User: The target is a DUF1573 domain-containing protein from Bacteroidota, possibly just one domain: MKSVLLALVLSLFTFNSNAQNKIGEITFDKDIIDYGNISTADSGVRTFTFTNTGDAPLTISKVKTSCGCTVPNYEKAAIMPGETGEIEVKYDTKRKGKFSKTLMVTSNASNKNVQLKIKGHITTDAVAINQ
The starting design is an 85-residue minibinder: DLLDDIIEVILEVIIIKLILMIAQQIKRVLRIKKILKEKKGKMSKEMERKIKKILRKRIKELKRTIRSLKIYIRKYIEFLRRRNQ

In silico complex, binder last:
Amino acid sequence: MKSVLLALVLSLFTFNSNAQNKIGEITFDKDIIDYGNISTADSGVRTFTFTNTGDAPLTISKVKTSCGCTVPNYEKAAIMPGETGEIEVKYDTKRKGKFSKTLMVTSNASNKNVQLKIKGHITTDAVAINQ
Amino acid sequence: DLLDDIIEVILEVIIIKLILMIAQQIKRVLRIKKILKEKKGKMSKEMERKIKKILRKRIKELKRTIRSLKIYIRKYIEFLRRRNQ
């Protein structure tokens, strides 16, 4: 009787625990990149760097941006535990003025949704910001 | 009786689960220590700081789980003593 009870209770507990054996974790060194004051002729390309600080292969499934002016590029292959990866973002610098845009990174990590931000100020005159 | 058998089994299962959790938490702590050791001087200062913060968080979690295990072992021993009276 007691052995059967133990087996039944263990089965219920292990059944509920399957999702926690191994999981990735995505850790960014920066979650905001400030372009500062740049001109329409400057590069709009910046890079977010992350490390897989988890126990399992990490895969980014999508990176959603708040507008078409912000174009992400990222590695589709899995990032192994302890390895680093990059998310490249290109902002359309022909769009003058201040900007603040959000990227939502979705992955199979335990922190499955991570918000990143880019901001800056684009002018035709790179020294005009403090006026 | 049957109620006492159920309570004893539940306590045993909780203890086994906590031991398994501790094993996983130790593996995670060791992996993060390995990252810090192998990538020393090769990662940005900001990344190193964030990974060290994660390490401290994982160690704190491990300590909490060990404390919980100690509490449940005490409860289990106390339950067995009362049952044998």
How does it sit?

Expert: Every structure here is predicted, and each verdict on binding is computed from those structures rather than measured. The binder has two helices. The first lies along the target's N-terminal helix and reaches its loops at Asp55 and Pro81. The second covers the target's Glu25 to Lys30 stretch and Thr53. Each variant is compared with the incumbent, the best design so far.

User: What about phenylalanine in place of binder Ile54?

Expert: Ile54 rests against target Thr27 and Thr53. The swap is expected to hurt. No reliable pose emerges, perhaps because the ring fits poorly in this arrangement of neighbors.

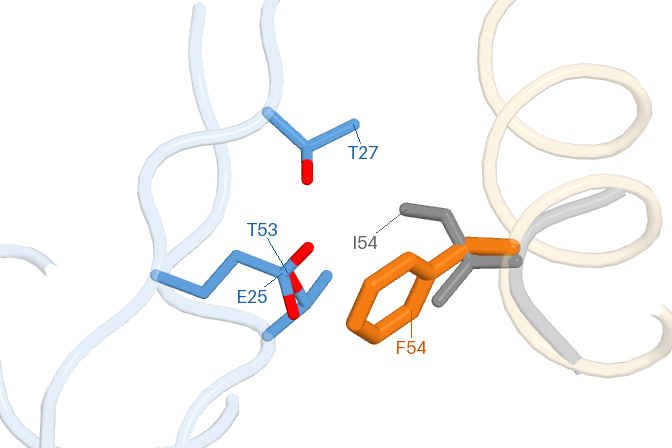
Phenylalanine replacing Ile54 on the earlier pose near target Thr27 and Thr53, with old side chains gray, new ones orange and target residues blue. Each close-up shows one of several predicted models, with close polar atoms joined by dashes; some don't hold up in repeat predictions, and the text doesn't count them.

User: Aspartate in place of Glu8, threonine for Met47 and glutamate for Ile54?

Expert: Glu8 pairs with target Lys2, Met47 spans target Thr27 to Asp29 plus Phe50 and Thr51, and Ile54 meets both target Thr27 and Thr53. This variant ranks lower and cannot be placed confidently. Lost hydrophobic packing is a plausible cause.

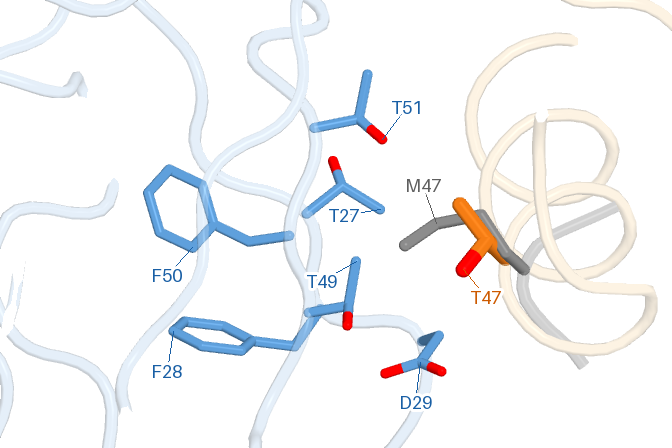
Threonine replacing Met47, near target Thr27, Phe28 and Asp29.

User: Leucine in place of Ile32, threonine for Ile35 and aspartate for Glu46?

Expert: The originals graze target Thr53, touch its Gly82 and lean on its Lys30, respectively. By the model, binding is less likely. The pose is uncertain, and no single swap can be blamed.

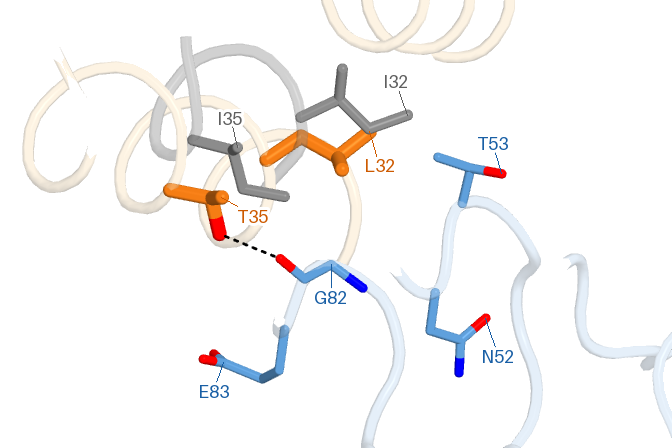
Leucine and threonine replacing Ile32 and Ile35, near target Thr53 and Gly82.

User: Tyrosine in place of Lys39?

Expert: Lys39 only brushes target Gly82. The variant ranks lower, with no dependable pose. So faint a contact doesn't explain that, though the lost charge may matter.

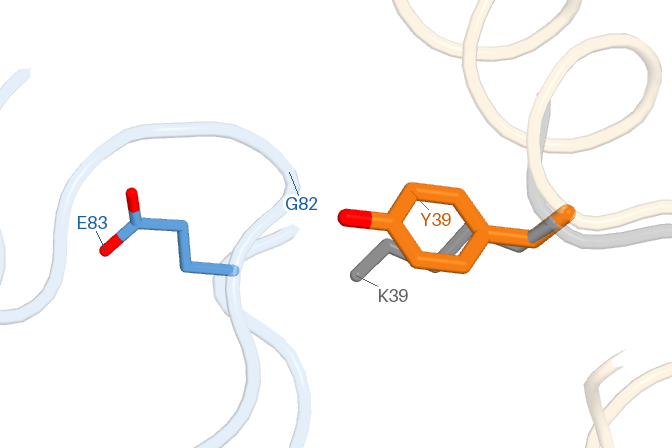
Tyrosine replacing Lys39 on the earlier pose, near target Gly82 and Glu83.

User: Methionine in place of Val13, histidine for Arg28 and tyrosine for Lys50?

Expert: Val13 sits against target Val9 and Phe13, Arg28 pairs with target Asp55, and Lys50 hydrogen-bonds to target Phe28's backbone. Together the swaps are expected to hurt. Docking becomes uncertain, possibly because two long cationic side chains are gone.

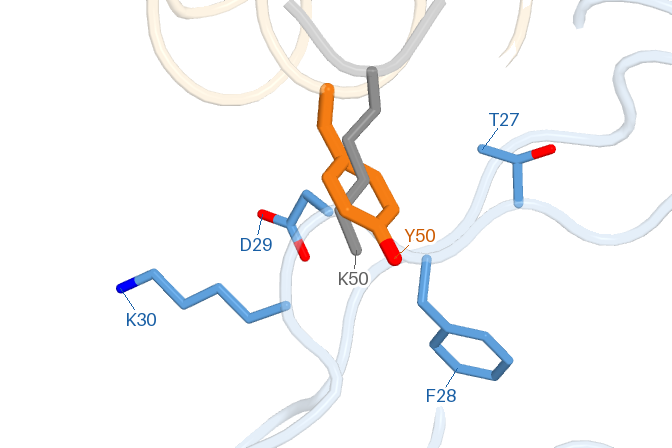
Tyrosine replacing Lys50, near target Thr27 and Phe28.

User: Phenylalanine in place of Glu8, methionine for Val9 and lysine for Arg58?

Expert: Glu8 and Arg58 form salt bridges with target Lys2 and Glu25, while binder Val9 meets target Leu6 and Val9. The model finds this variant less likely to bind and gives no firm placement. Extra bulk might crowd the target helix.

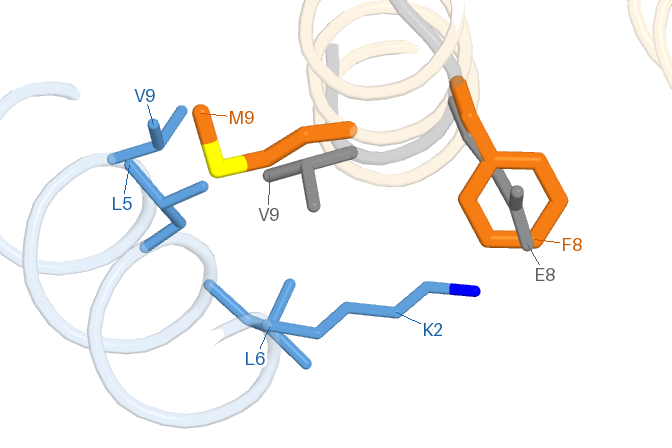
Phenylalanine and methionine replacing Glu8 and Val9 on the earlier pose, near target Lys2 and Leu6.

User: Alanine in place of Arg31, valine for Glu46 and aspartate for Arg58?

Expert: Arg31 engages target Asp55 and Pro81, Glu46 touches target Lys30, and Arg58 pairs with target Glu25. The combination ranks lower and lacks a trustworthy pose. Removing two arginines and adding an acid probably suits this acidic surface poorly.

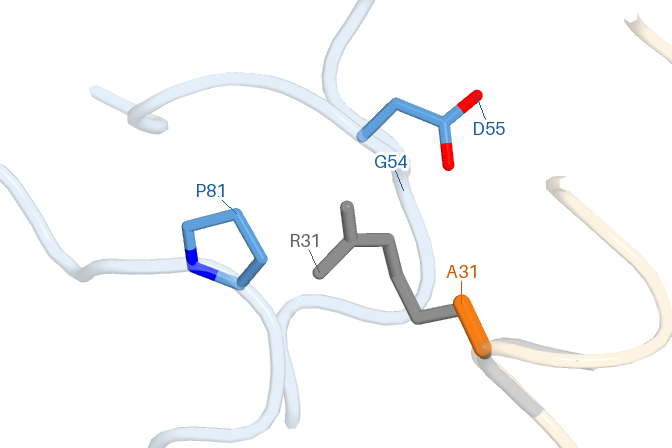
Alanine replacing Arg31 on the earlier pose, near target Asp55 and Pro81.

User: Leucine in place of Glu8?

Expert: Glu8 has that salt bridge to target Lys2. The variant ranks about level, so the incumbent stays. Leu8 just grazes target Ser3, and some packing on target Val9 and Phe13 disappears. The bridge seems dispensable.

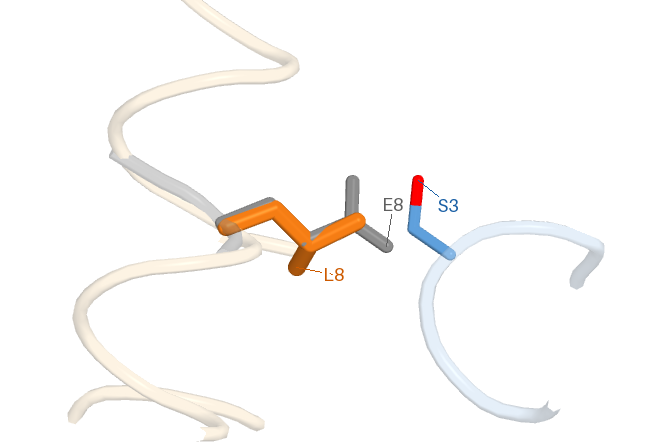
Leucine replacing Glu8 near target Ser3, with the old binder laid onto the new pose.

User: Asparagine in place of Ile54?

Expert: Ile54 still lies on target Thr27 and Thr53. The swap is expected to hurt. No convincing pose remains, suggesting that a small polar group cannot supply the packing needed here.

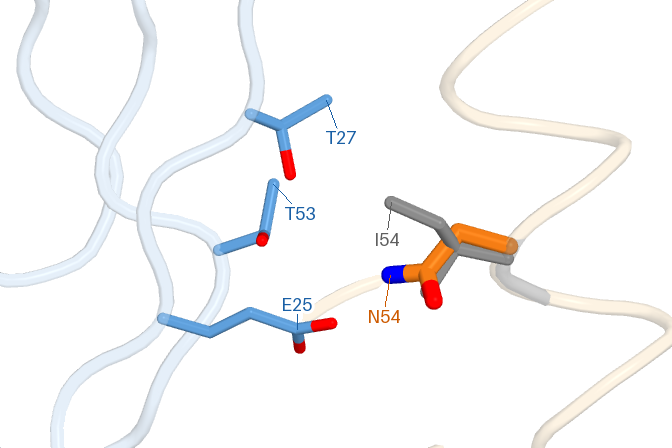
Asparagine replacing Ile54 on the earlier pose, near target Thr27 and Thr53.

User: Tyrosine in place of Val13, histidine for Arg31 and serine for Ile51?

Expert: Val13 contacts target Val9 and Phe13, Arg31 target Asp55 and Pro81, and Ile51 target Thr53. Binding is less likely, by the model. With the pose unresolved and three patches altered, the cause is unclear.

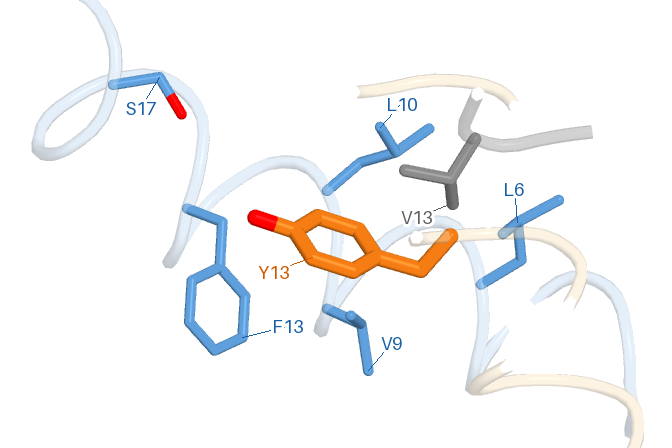
Tyrosine replacing Val13, near target Val9 and Phe13.

User: Leucine in place of Ile51?

Expert: Ile51 presses on target Thr53. This variant ranks far higher and becomes the incumbent. Leu51 itself only skims that threonine, but Ile35 gains target Thr51 and Thr53, and Arg28 switches from target Asp55 to Glu25. Moving the side chain's branch point may let both helices settle differently.

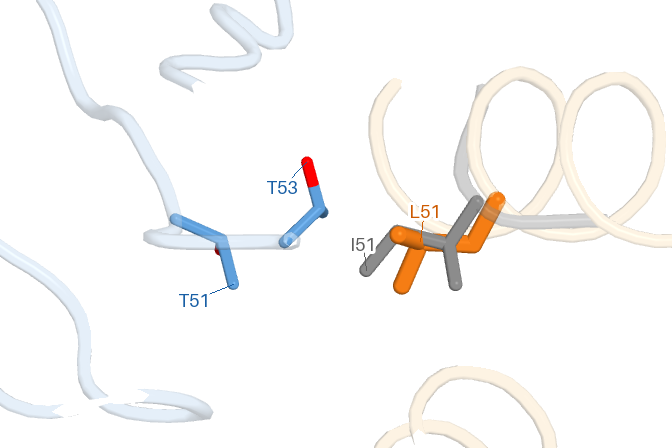
Leucine replacing Ile51, near target Thr51 and Thr53.

User: Glutamine in place of Leu20, tyrosine for Glu46 and phenylalanine for Ile54?

Expert: Leu20 has no consistent contact, Glu46 now touches target Asp29 and Lys30, and Ile54 target Thr27. The set is expected to help and is carried forward. The pose shifts: Tyr46 lies on target Asp31, Phe54 on target Ile23 and Glu25, and Arg28 returns to target Asp55. Binder Gln20 stays unengaged. Phenylalanine alone ranked lower earlier, so its value probably depends on Leu51 or the accompanying swaps.

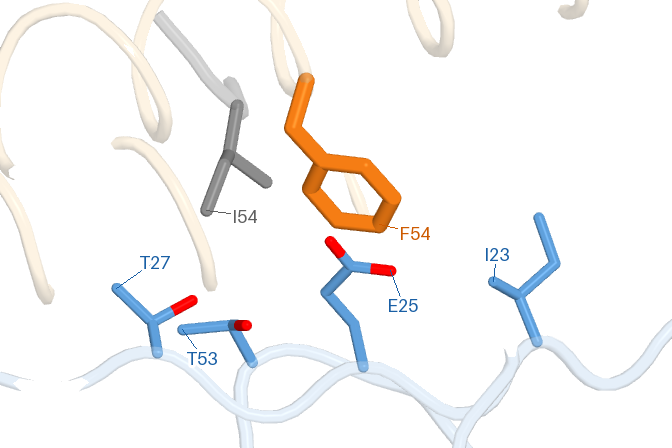
Phenylalanine replacing Ile54, near target Ile23, Glu25 and Thr27.

User: Valine in place of Lys17, leucine for Gln24 and histidine for Phe54?

Expert: Lys17 touches target Phe13 and Ser17, Gln24 hydrogen-bonds to target Asn21, and Phe54 covers target Ile23 and Glu25. The model rates binding far less likely, with no credible pose. Losing the hydrogen bond and making the ring more polar could both contribute.

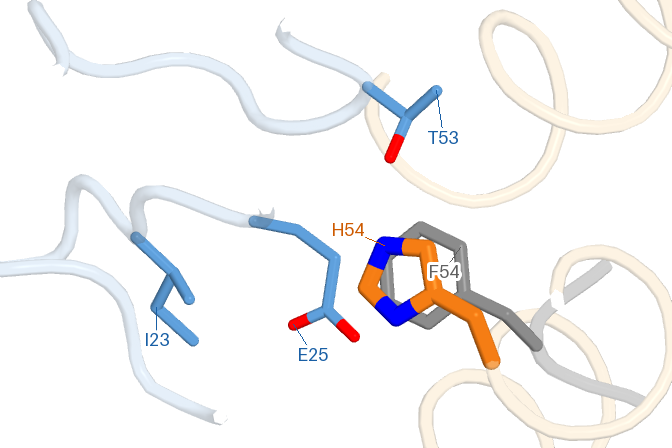
Histidine replacing Phe54, near target Ile23 and Glu25.

User: Glutamine in place of Lys17, arginine for Lys39 and aspartate for Glu61?

Expert: Lys17 meets target Phe13 and Ser17, Lys39 now pairs with target Asp29, and Glu61 grazes target Ile23. The variant ranks higher and takes over as incumbent. Gln17 keeps the phenylalanine contact, Arg39 the salt bridge and Asp61 the light touch. Such similar contacts don't explain the gain or single out a swap.

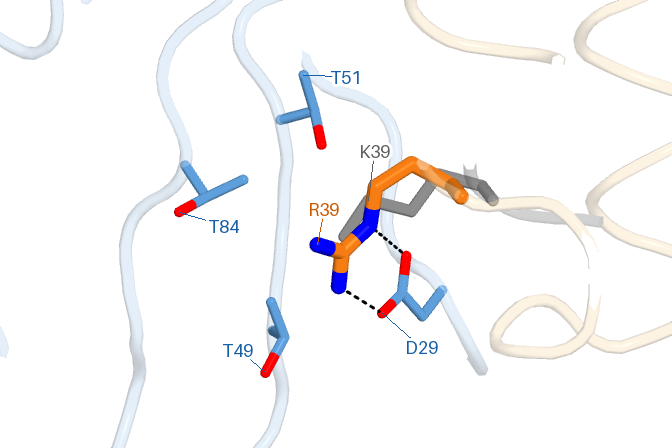
Arginine replacing Lys39, near target Asp29 and Thr51.

User: Leucine in place of Arg39?

Expert: Arg39 is salt-bridged to target Asp29. This swap is expected to hurt badly. The model no longer settles on a pose, most likely because leucine cannot pair with the acid.

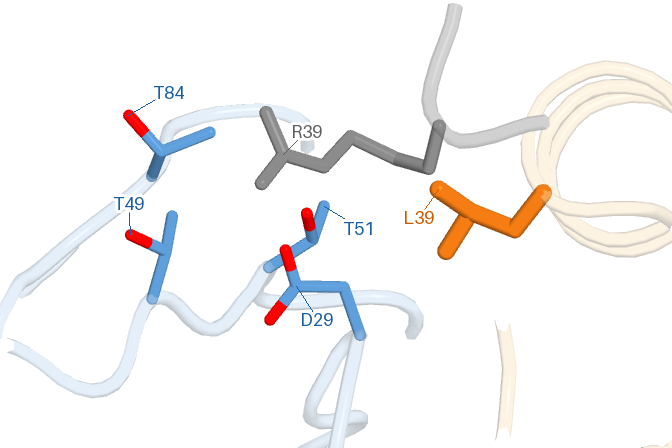
Leucine replacing Arg39, near target Asp29 and Thr51.

User: Tryptophan in place of Gln17, lysine for Arg28 and isoleucine for Arg31?

Expert: Gln17 rests on target Phe13 and Arg31 on target Pro81, while Arg28 links target Ile23, Asp55 and the Asn21 backbone. The variant ranks far lower, without a secure pose. Lysine may not reproduce arginine's several contacts, though the other swaps could be responsible.

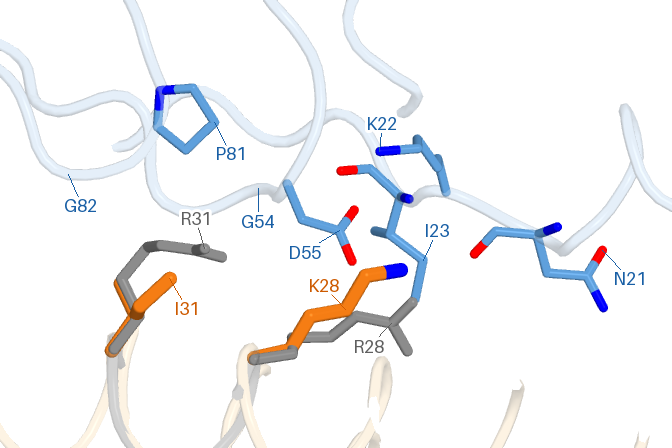
Lysine and isoleucine replacing Arg28 and Arg31 on the earlier pose, near target Asn21, Asp55 and Pro81.

User: Arginine in place of Met43?

Expert: Met43, in the binder's connecting loop, lies against target Asp29. By the model, the variant is far less likely to bind. Arg43 touches the same aspartate without forming a salt bridge, so the contacts leave the drop unexplained.

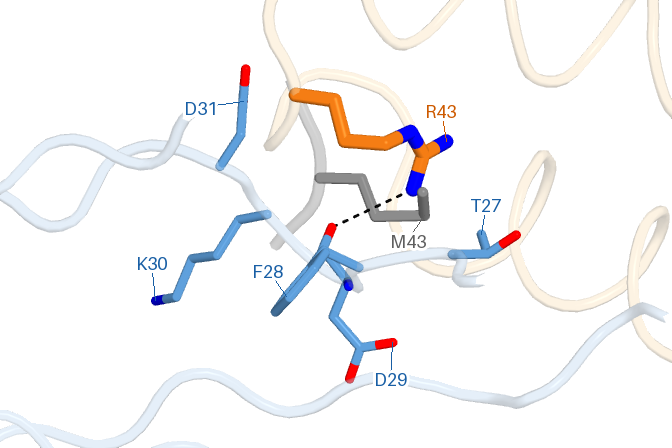
Arginine replacing Met43, near target Asp29 and Lys30.

User: Which design comes out best?

Expert: The one carrying Gln17, Gln20, Arg39, Tyr46, Leu51, Phe54 and Asp61, which ranks far above the start and has a confidently predicted interface: DLLDDIIEVILEVIIIQLIQMIAQQIKRVLRIKKILKERKGKMSKYMERKLKKFLRKRIKDLKRTIRSLKIYIRKYIEFLRRRNQ

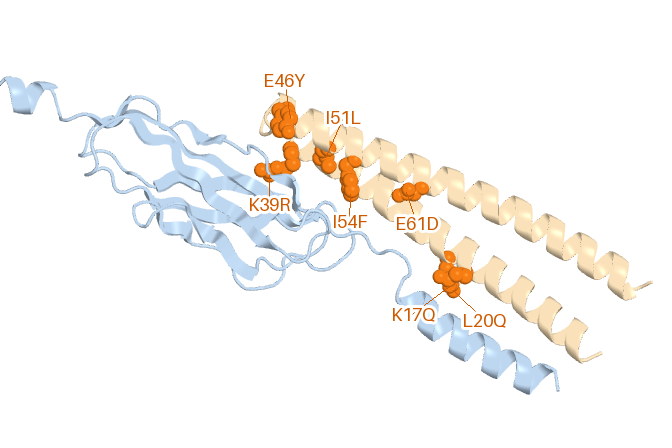
The final complex, with the target pale blue, the binder pale orange and side chains changed from the start as orange spheres.

User: What does this target want from a binder?

Expert: The predictions favor hydrophobic packing on its strands and loops, with arginines reaching its aspartates. The clearest single-swap evidence supports leucine at binder position 51, over target Thr27 and Thr53, a positive charge at 39 for target Asp29, and methionine rather than arginine at 43.

Other contacts are supported mainly by grouped swaps. Binder Arg28 pairs with target Asp55, Arg31 rests on target Pro81, Ile35 covers target Thr51 and Thr53, and Met47 spans target Phe28 to Asp31. Valines at binder positions 9 and 13 meet the target's hydrophobic helix. Aromatic rings at 46 and 54 suit the shifted pose, although phenylalanine at 54 depends on context.

The predictions argue against uncharged replacements at 39, polar residues at 54, and assuming that a positive charge helps wherever an acid lies nearby.